The target is bacterial enoyl-CoA hydratase 1.

Target sequence: MEKPYSTEIKNLEDLNKYLGKEIGISDWFEMSQEKVNSFAELTRDKQWIHIDQEKAAKYSPYKKTIAHGFHVLSYASQIVFQTLKLNNIALAVNYGLEKVRFPNATPANSKFRGTVSLTNIEEVSGGAKYTLKIIFQVEGEVKPVCVAEIISLIYSLPN

Starting minibinder sequence: DNDIIKIDLFPDNPEGIIELFEDYAKKRGLKDMEKVRKIIEKVVEKYKGDIHKQYAEILKELAKL

Predicted starting complex, target first:
């Protein structure tokens, strides 16, 4: 089982040497039923497959309640924080997303984590727009529960 | 080394850019907000149509203060 790790980038130029490479693995996050219920309340998505444990046990193909896909995705920022350390950067913009897929469900009370790779870099004036691919996996499962392409825009500290 | 300021939006219009960089300046501890605003407005006009250049040049100018 791979250990969590991060990559530290000295500056914008240093980022290029990691293009096409895995750059980190986050710690495990527990997706407790309590967290799923809280997200359901906050977002007003109270479908039974997320919050009704009895009904899920009887009728869900997963036989357990499952987390909302967007809830799993929402860990992307913390996963990136744990796996990519940036130096000599003034401003970082959560720019957007490219593709996001949810190939499998995240069962309530499971653990998941993200593996991060740098898949694209686009130079802009004074900065870079780059894409991180995050593969979210549940402990003990091979098939990912989320695959997301996160776009960040960063600007260097001026010299 | 300075902490990175992180934002969840990317405004591309003058009013949005002014608001964003006024907040950035406050977080960086700059006090003379009239001077800050004048700098932002000047850069936005000078590099009209080049949003990334506006961002980079505002950061450069504010770092001099």

Every structure and outcome here is a computed prediction, and none rests on binding measurements.

## Variant 1: I7V

Q: I7, in the binder's strand, rests against target L91 and V93 and forms backbone hydrogen bonds with A92 and N94. What does I7V do?

A: Predicted binding is improved, and I7V is carried forward. Valine keeps the same contacts, so they do not explain the gain. It is a smaller β-branched residue, also well suited to strands.

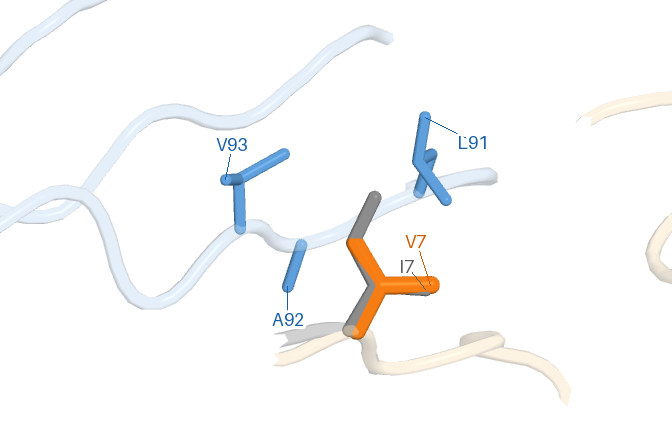
I7V beside target L91, A92 and V93, with the old side chain gray, the new one orange and target residues blue. Dashes in these pictures mark polar contacts in a single prediction; the text goes by what most predictions agree on, which may be fewer bonds.

## Variant 2: R28W

Q: R28, in the binder's first helix, hydrogen-bonds to the backbone of target A90. How does R28W fare?

A: Predicted affinity is much lower. Tryptophan makes no consistent contact with the target, probably because its rigid ring cannot reach the backbone as the long, flexible arginine does.

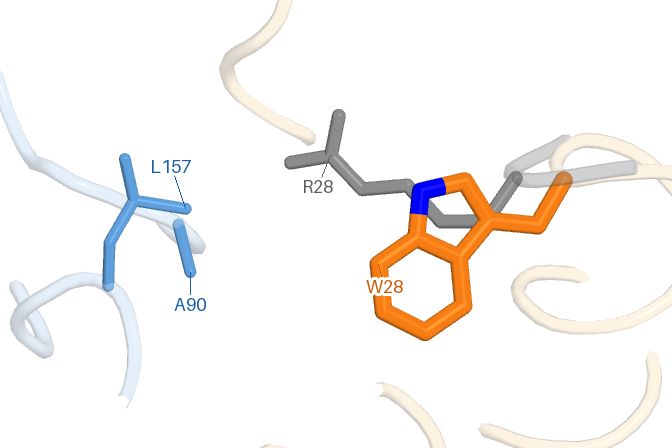
R28W with target A90 and L157.

## Variant 3: F21Q

Q: F21, also in the binder's first helix, lies against target L91. What follows from F21Q?

A: This is a far poorer predicted binder, with no reliable placement on the target. Polar glutamine is probably an inadequate cover for the hydrophobic L91.

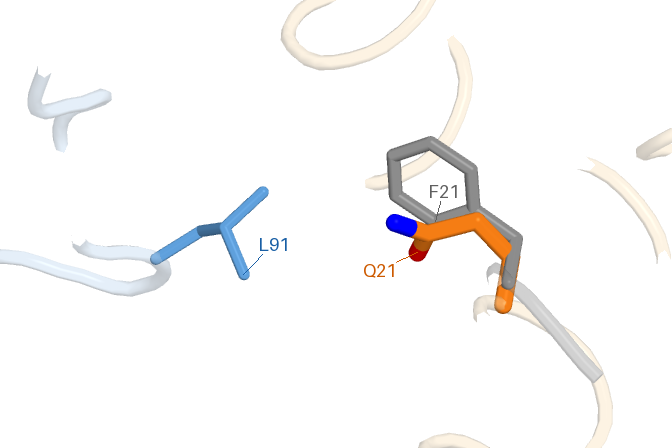
F21Q near target L91, overlaid on the earlier design's pose.

## Variant 4: K53I

Q: K53, in the binder's third helix, leans on S125 in a target loop. What is the effect of K53I?

A: Predicted binding is sharply reduced. Isoleucine only grazes S125, which suggests that a shorter, branched hydrophobic side chain is ill matched to this polar spot.

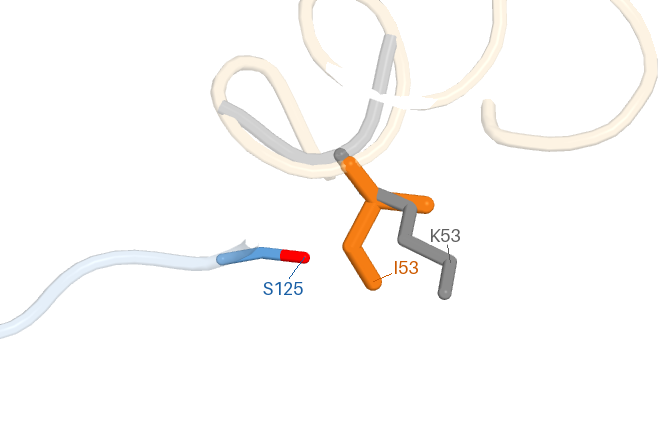
K53I beside target S125.

## Variant 5: D3E

Q: D3, in the binder's N-terminal loop, makes only glancing contact with target I89 and A90. What does D3E do?

A: Predicted binding is essentially unchanged, and D3 stays. Glutamate keeps the charge and the same faint contacts, so the extra length seems to matter little.

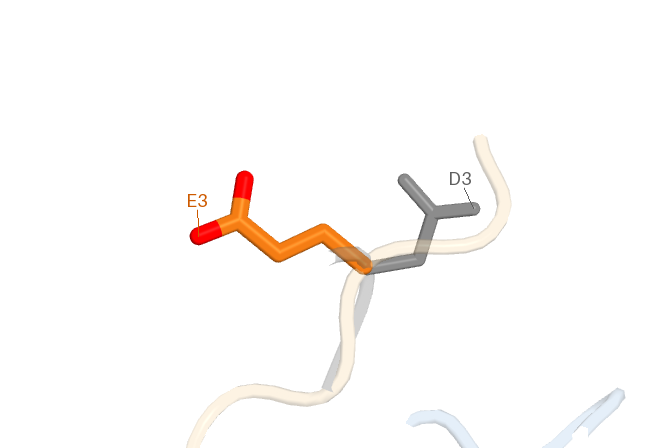
D3E, with no target residue close enough to be drawn.

## Variant 6: K53N

Q: The binder still has K53 against target S125. How does K53N compare with the best design so far?

A: Its predicted affinity is far lower, and its position on the target is uncertain. Both a polar and a hydrophobic replacement fare badly, so lysine's length or charge may be what counts.

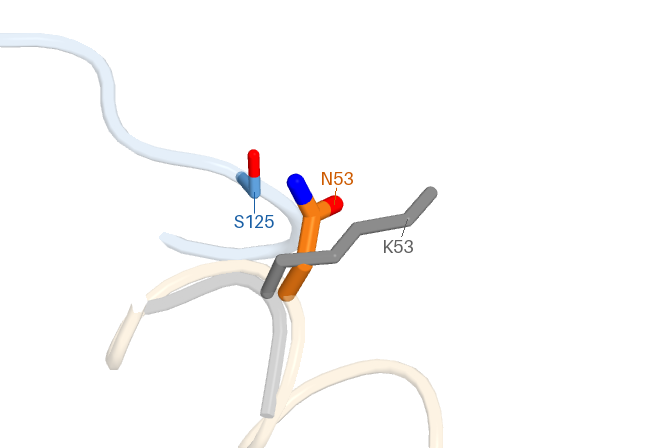
K53N near target S125, overlaid on the earlier design's pose.

## Variant 7: H52V/A63I

Q: In the binder's third helix, H52 contacts target V124 and L153 and hydrogen-bonds to Y155, while A63 sits against P158. What comes of H52V/A63I?

A: The pair is computed to be strongly unfavorable, and no dependable complex emerges. Valine cannot form a side-chain hydrogen bond, and isoleucine may crowd P158, but the two effects cannot be separated.

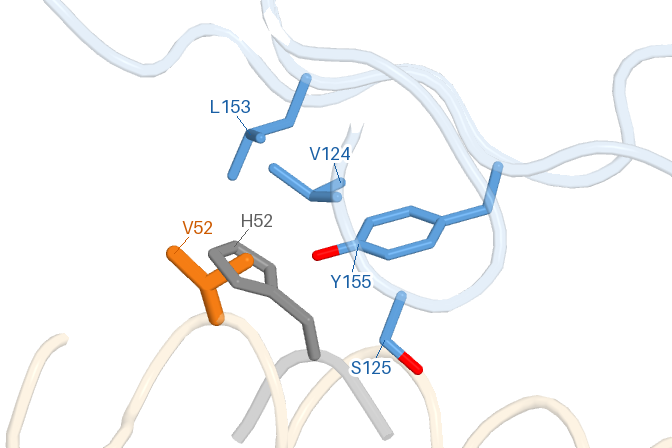
H52V with target V124, S125, L153 and Y155.

## Variant 8: F10L/Y55F

Q: Binder F10, in a loop, covers target V93, Y95 and L153. Binder Y55, in the third helix, meets L91 and Y155. What does F10L/Y55F do?

A: Predicted binding is greatly reduced, with no clear binding arrangement. Leucine may cover less of the hydrophobic patch, and phenylalanine lacks the tyrosine hydroxyl. Either loss could contribute.

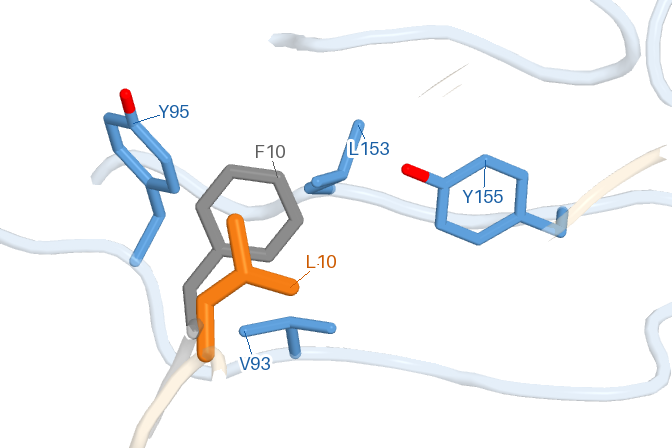
F10L with target V93, Y95, L153 and Y155.

## Variant 9: F10R/R28V

Q: Binder F10 lies on target V93, Y95 and L153, and binder R28 bonds to the backbone of target A90. How does F10R/R28V fare?

A: It is a much poorer predicted binder and cannot be placed reliably. A charge on the hydrophobic patch and a side chain unable to bond to A90 are both plausible causes.

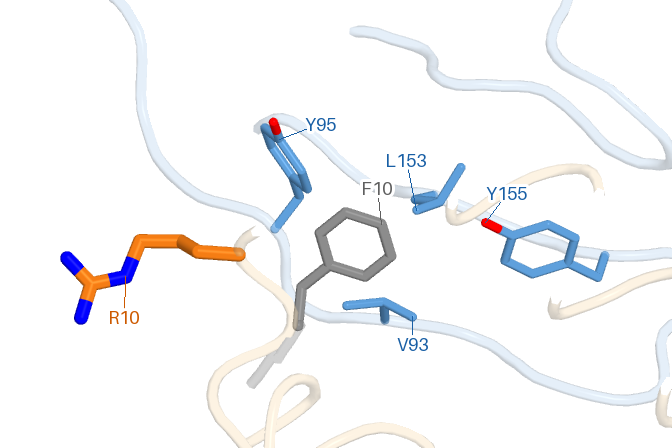
F10R near target V93, Y95, L153 and Y155, overlaid on the earlier design's pose.

## Variant 10: I5H/K6Y

Q: In the binder's strand, I5 forms backbone hydrogen bonds with target A90 and A92 and contacts L91. Binder K6 just brushes target F81 and A92. What follows from I5H/K6Y?

A: Predicted affinity is much lower, and the binding mode is unresolved. Polar histidine may suit L91 poorly, or the two rings may disturb strand pairing. Neither substitution can be singled out.

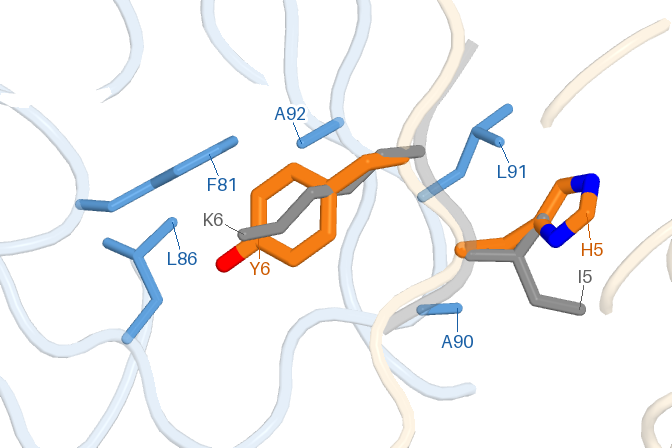
I5H/K6Y with target F81, L86, A90, L91 and A92.

## Variant 11: I5L/R28L

Q: Binder I5 pairs with target A90 and A92 and touches L91, while binder R28 bonds to the A90 backbone. What is the effect of I5L/R28L?

A: Predicted binding is reduced. L5 keeps the isoleucine's contacts, but L28 has no lasting hold on the target, and binder F21 loses contact with target L91. Losing the arginine's bond may contribute, as with R28W, though I5L could share the cost.

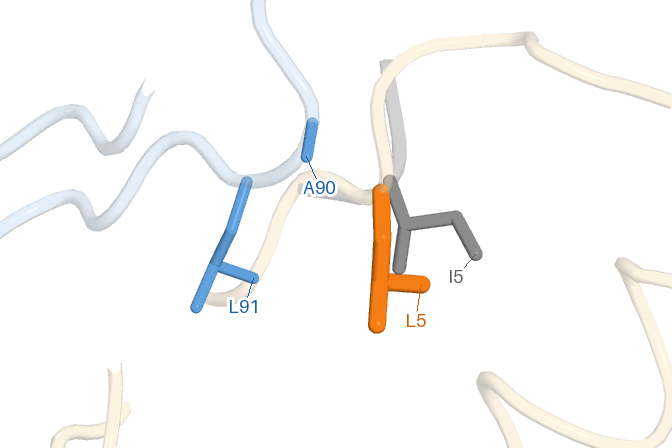
I5L beside target A90 and L91.

## Variant 12: L9M

Q: L9, in the loop after the binder's strand, lightly touches target V93 and N94. What does L9M do?

A: The variant is a better predicted binder, and L9M joins I7V in the best design so far. Methionine touches the same residues just as lightly, so the contacts offer no explanation.

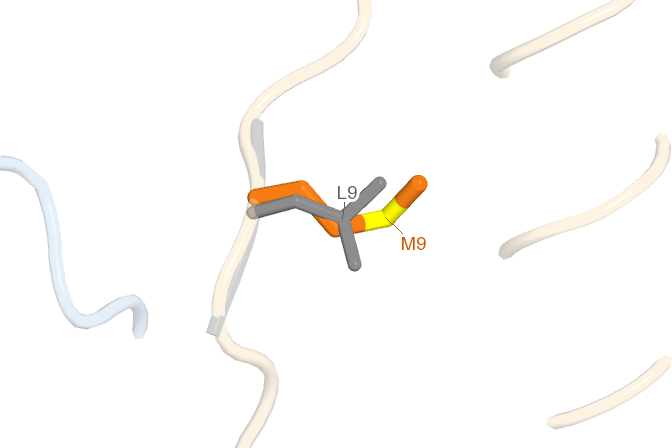
L9M, with no target residue close enough to be drawn.

## Variant 13: Y55F

Q: Binder Y55 rests against target L91 and Y155. How does Y55F fare on its own?

A: Predicted affinity is lower. The ring keeps both contacts, so the hydroxyl appears to help in a way they do not reveal. The drop is milder than with F10L/Y55F, hinting that F10L added to that loss.

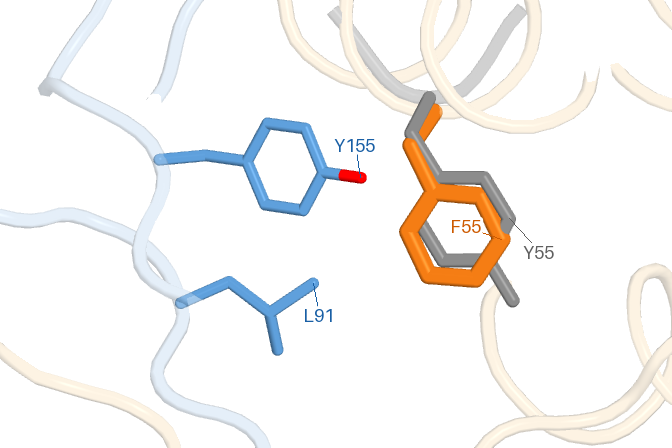
Y55F with target L91 and Y155.

## Variant 14: H52K

Q: Binder H52 sits against target V124 and L153 and hydrogen-bonds to Y155. What comes of H52K?

A: The substitution is computed to be highly unfavorable, leaving no trustworthy model of the complex. Flexible, charged lysine probably cannot reproduce the histidine ring's combination of close packing and hydrogen bonding.

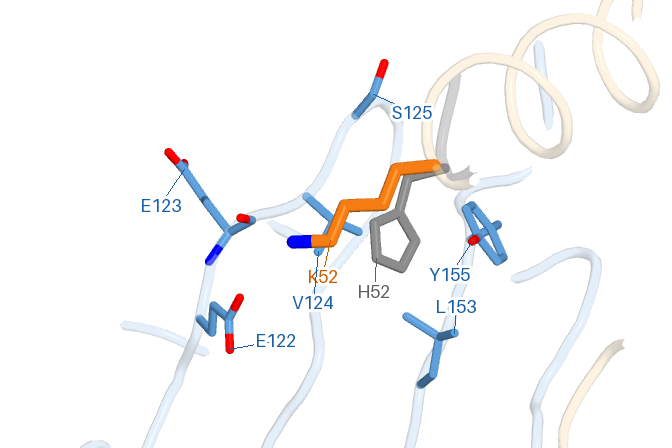
H52K near target E122, E123, V124, S125, L153 and Y155, overlaid on the earlier design's pose.

## Variant 15: I5V

Q: Binder I5 contacts target L91 and pairs through its backbone with A90 and A92. What does I5V do?

A: Predicted binding is about the same, and I5 is retained. Valine preserves all these interactions, suggesting that either β-branched hydrophobic residue serves this strand position.

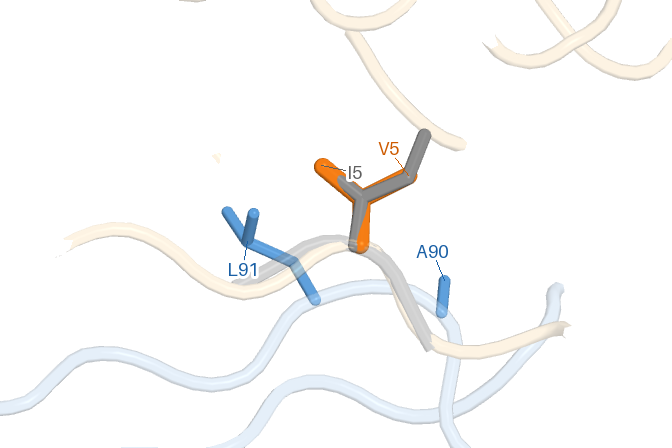
I5V beside target A90 and L91.

## Variant 16: F10M/L59F

Q: Binder F10 covers target V93, Y95 and L153. Binder L59, in the third helix, nestles against target A90 and Y155. What follows from F10M/L59F?

A: Predicted binding is severely reduced, and no convincing docked arrangement appears. Methionine lacks the flat ring at position 10, and phenylalanine may be too bulky at 59. Their separate roles are unknown.

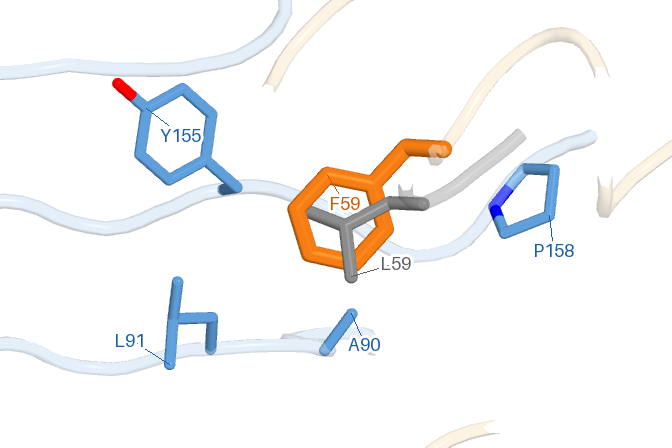
L59F with target A90, L91, Y155 and P158.

## Variant 17: Y24W

Q: Y24, in the binder's first helix, skims target A90 and L91. What is the effect of Y24W?

A: Predicted affinity is far lower. W24 gains a hydrogen bond to the backbone of target A90, and binder K60 picks up contact with target P158. However, binder R28 loses its own bond to A90, and binder I4 leaves target L91. The larger ring seems to displace more useful interactions than it adds.

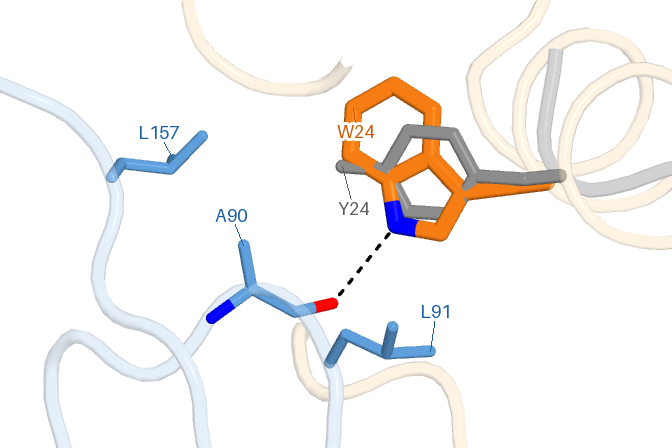
Y24W with target A90, L91 and L157.

## Variant 18: D1N/L59I

Q: D1, at the binder's N-terminus, has no consistent target contact, while binder L59 lies against target A90 and Y155. How does D1N/L59I fare?

A: Predicted binding is improved, and both substitutions are carried forward. N1 grazes target L86 and N87, and I59 keeps the leucine's partners. Removing a negative charge or reshaping the packing might help, but neither substitution is tested alone.

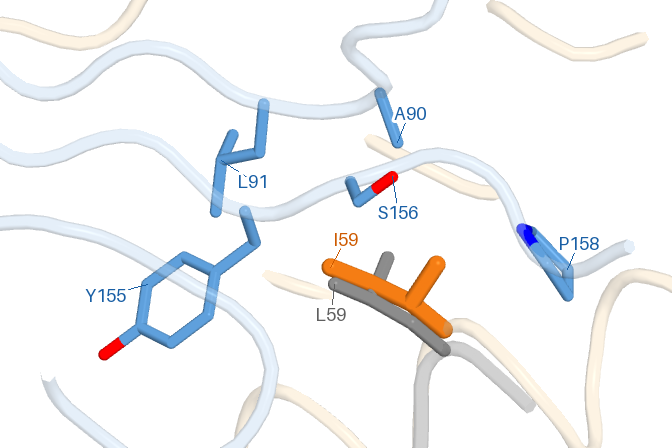
L59I with target A90, L91, Y155, S156 and P158.

## Variant 19: H52K

Q: Binder H52 contacts target V124 and L153 and hydrogen-bonds to Y155. What does H52K do now that D1N/L59I is in place?

A: It again gives a much poorer predicted binder. K52 keeps contact with target V124 and has a backbone hydrogen bond with Y155, but it loses L153 and lies near the positively charged target K129. Binder A56 gains contact with target Y155, while binder K53 loses S125. Charge repulsion and lost packing are likely causes.

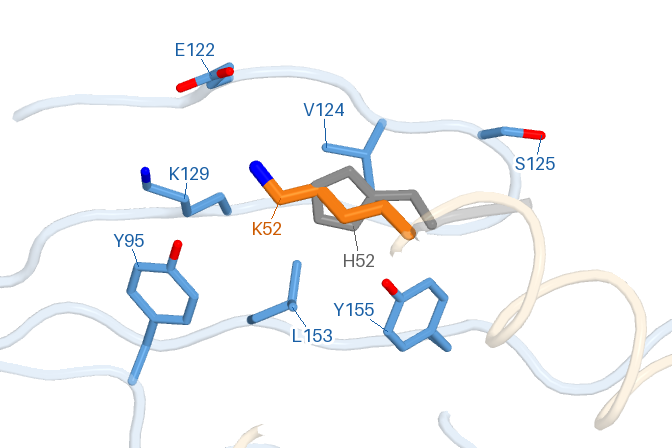
H52K with target Y95, E122, V124, S125, K129, L153 and Y155.

## What the predictions favor

The best design overall is variant 18, which carries D1N/I7V/L9M/L59I. It is a far better predicted binder than the starting design, and its interface is modelled with confidence.

Final sequence: NNDIIKVDMFPDNPEGIIELFEDYAKKRGLKDMEKVRKIIEKVVEKYKGDIHKQYAEIIKELAKL

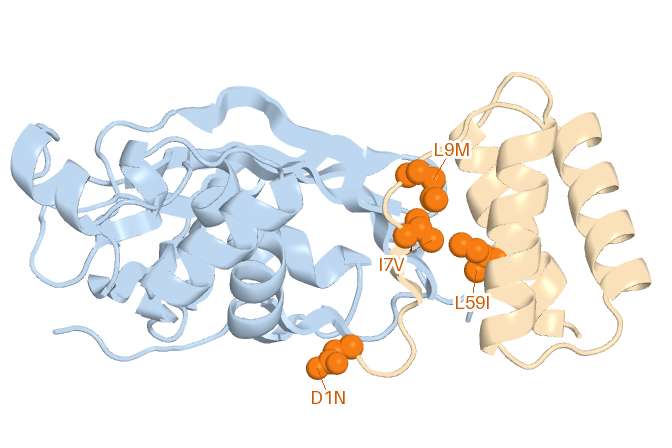
The whole final complex, with the target pale blue, the binder pale orange and the side chains that differ from the start as orange spheres.

The predictions favor a binder strand that pairs with the target backbone at A90, A92 and N94. Binder positions 5 and 7 suit β-branched hydrophobic residues, with isoleucine or valine at 5 and valine preferred at 7. Alongside them, binder I4 covers target L86, I89, L91 and A92, and binder D8 hydrogen-bonds to target N94.

Aromatic binder residues cover the target's hydrophobic surface: F21 on L91, Y55 on L91 and Y155, and F10 on V93, Y95 and L153. The case for F10 is less certain, since it is only replaced in paired substitutions. Elsewhere, the models favor binder R28 for reaching the target's A90 backbone, H52 for packing and bonding at V124, L153 and Y155, and the long K53 at S125. The best design also has I59 against target A90 and Y155, and the small A63 against P158.

The predictions argue against a polar residue at binder position 21, tryptophan at 24, hydrophobic replacements for R28, shorter uncharged residues at 53, removing the Y55 hydroxyl, and lysine at 52 near target K129. The computed gains all come from conservative substitutions that leave the main contacts in place.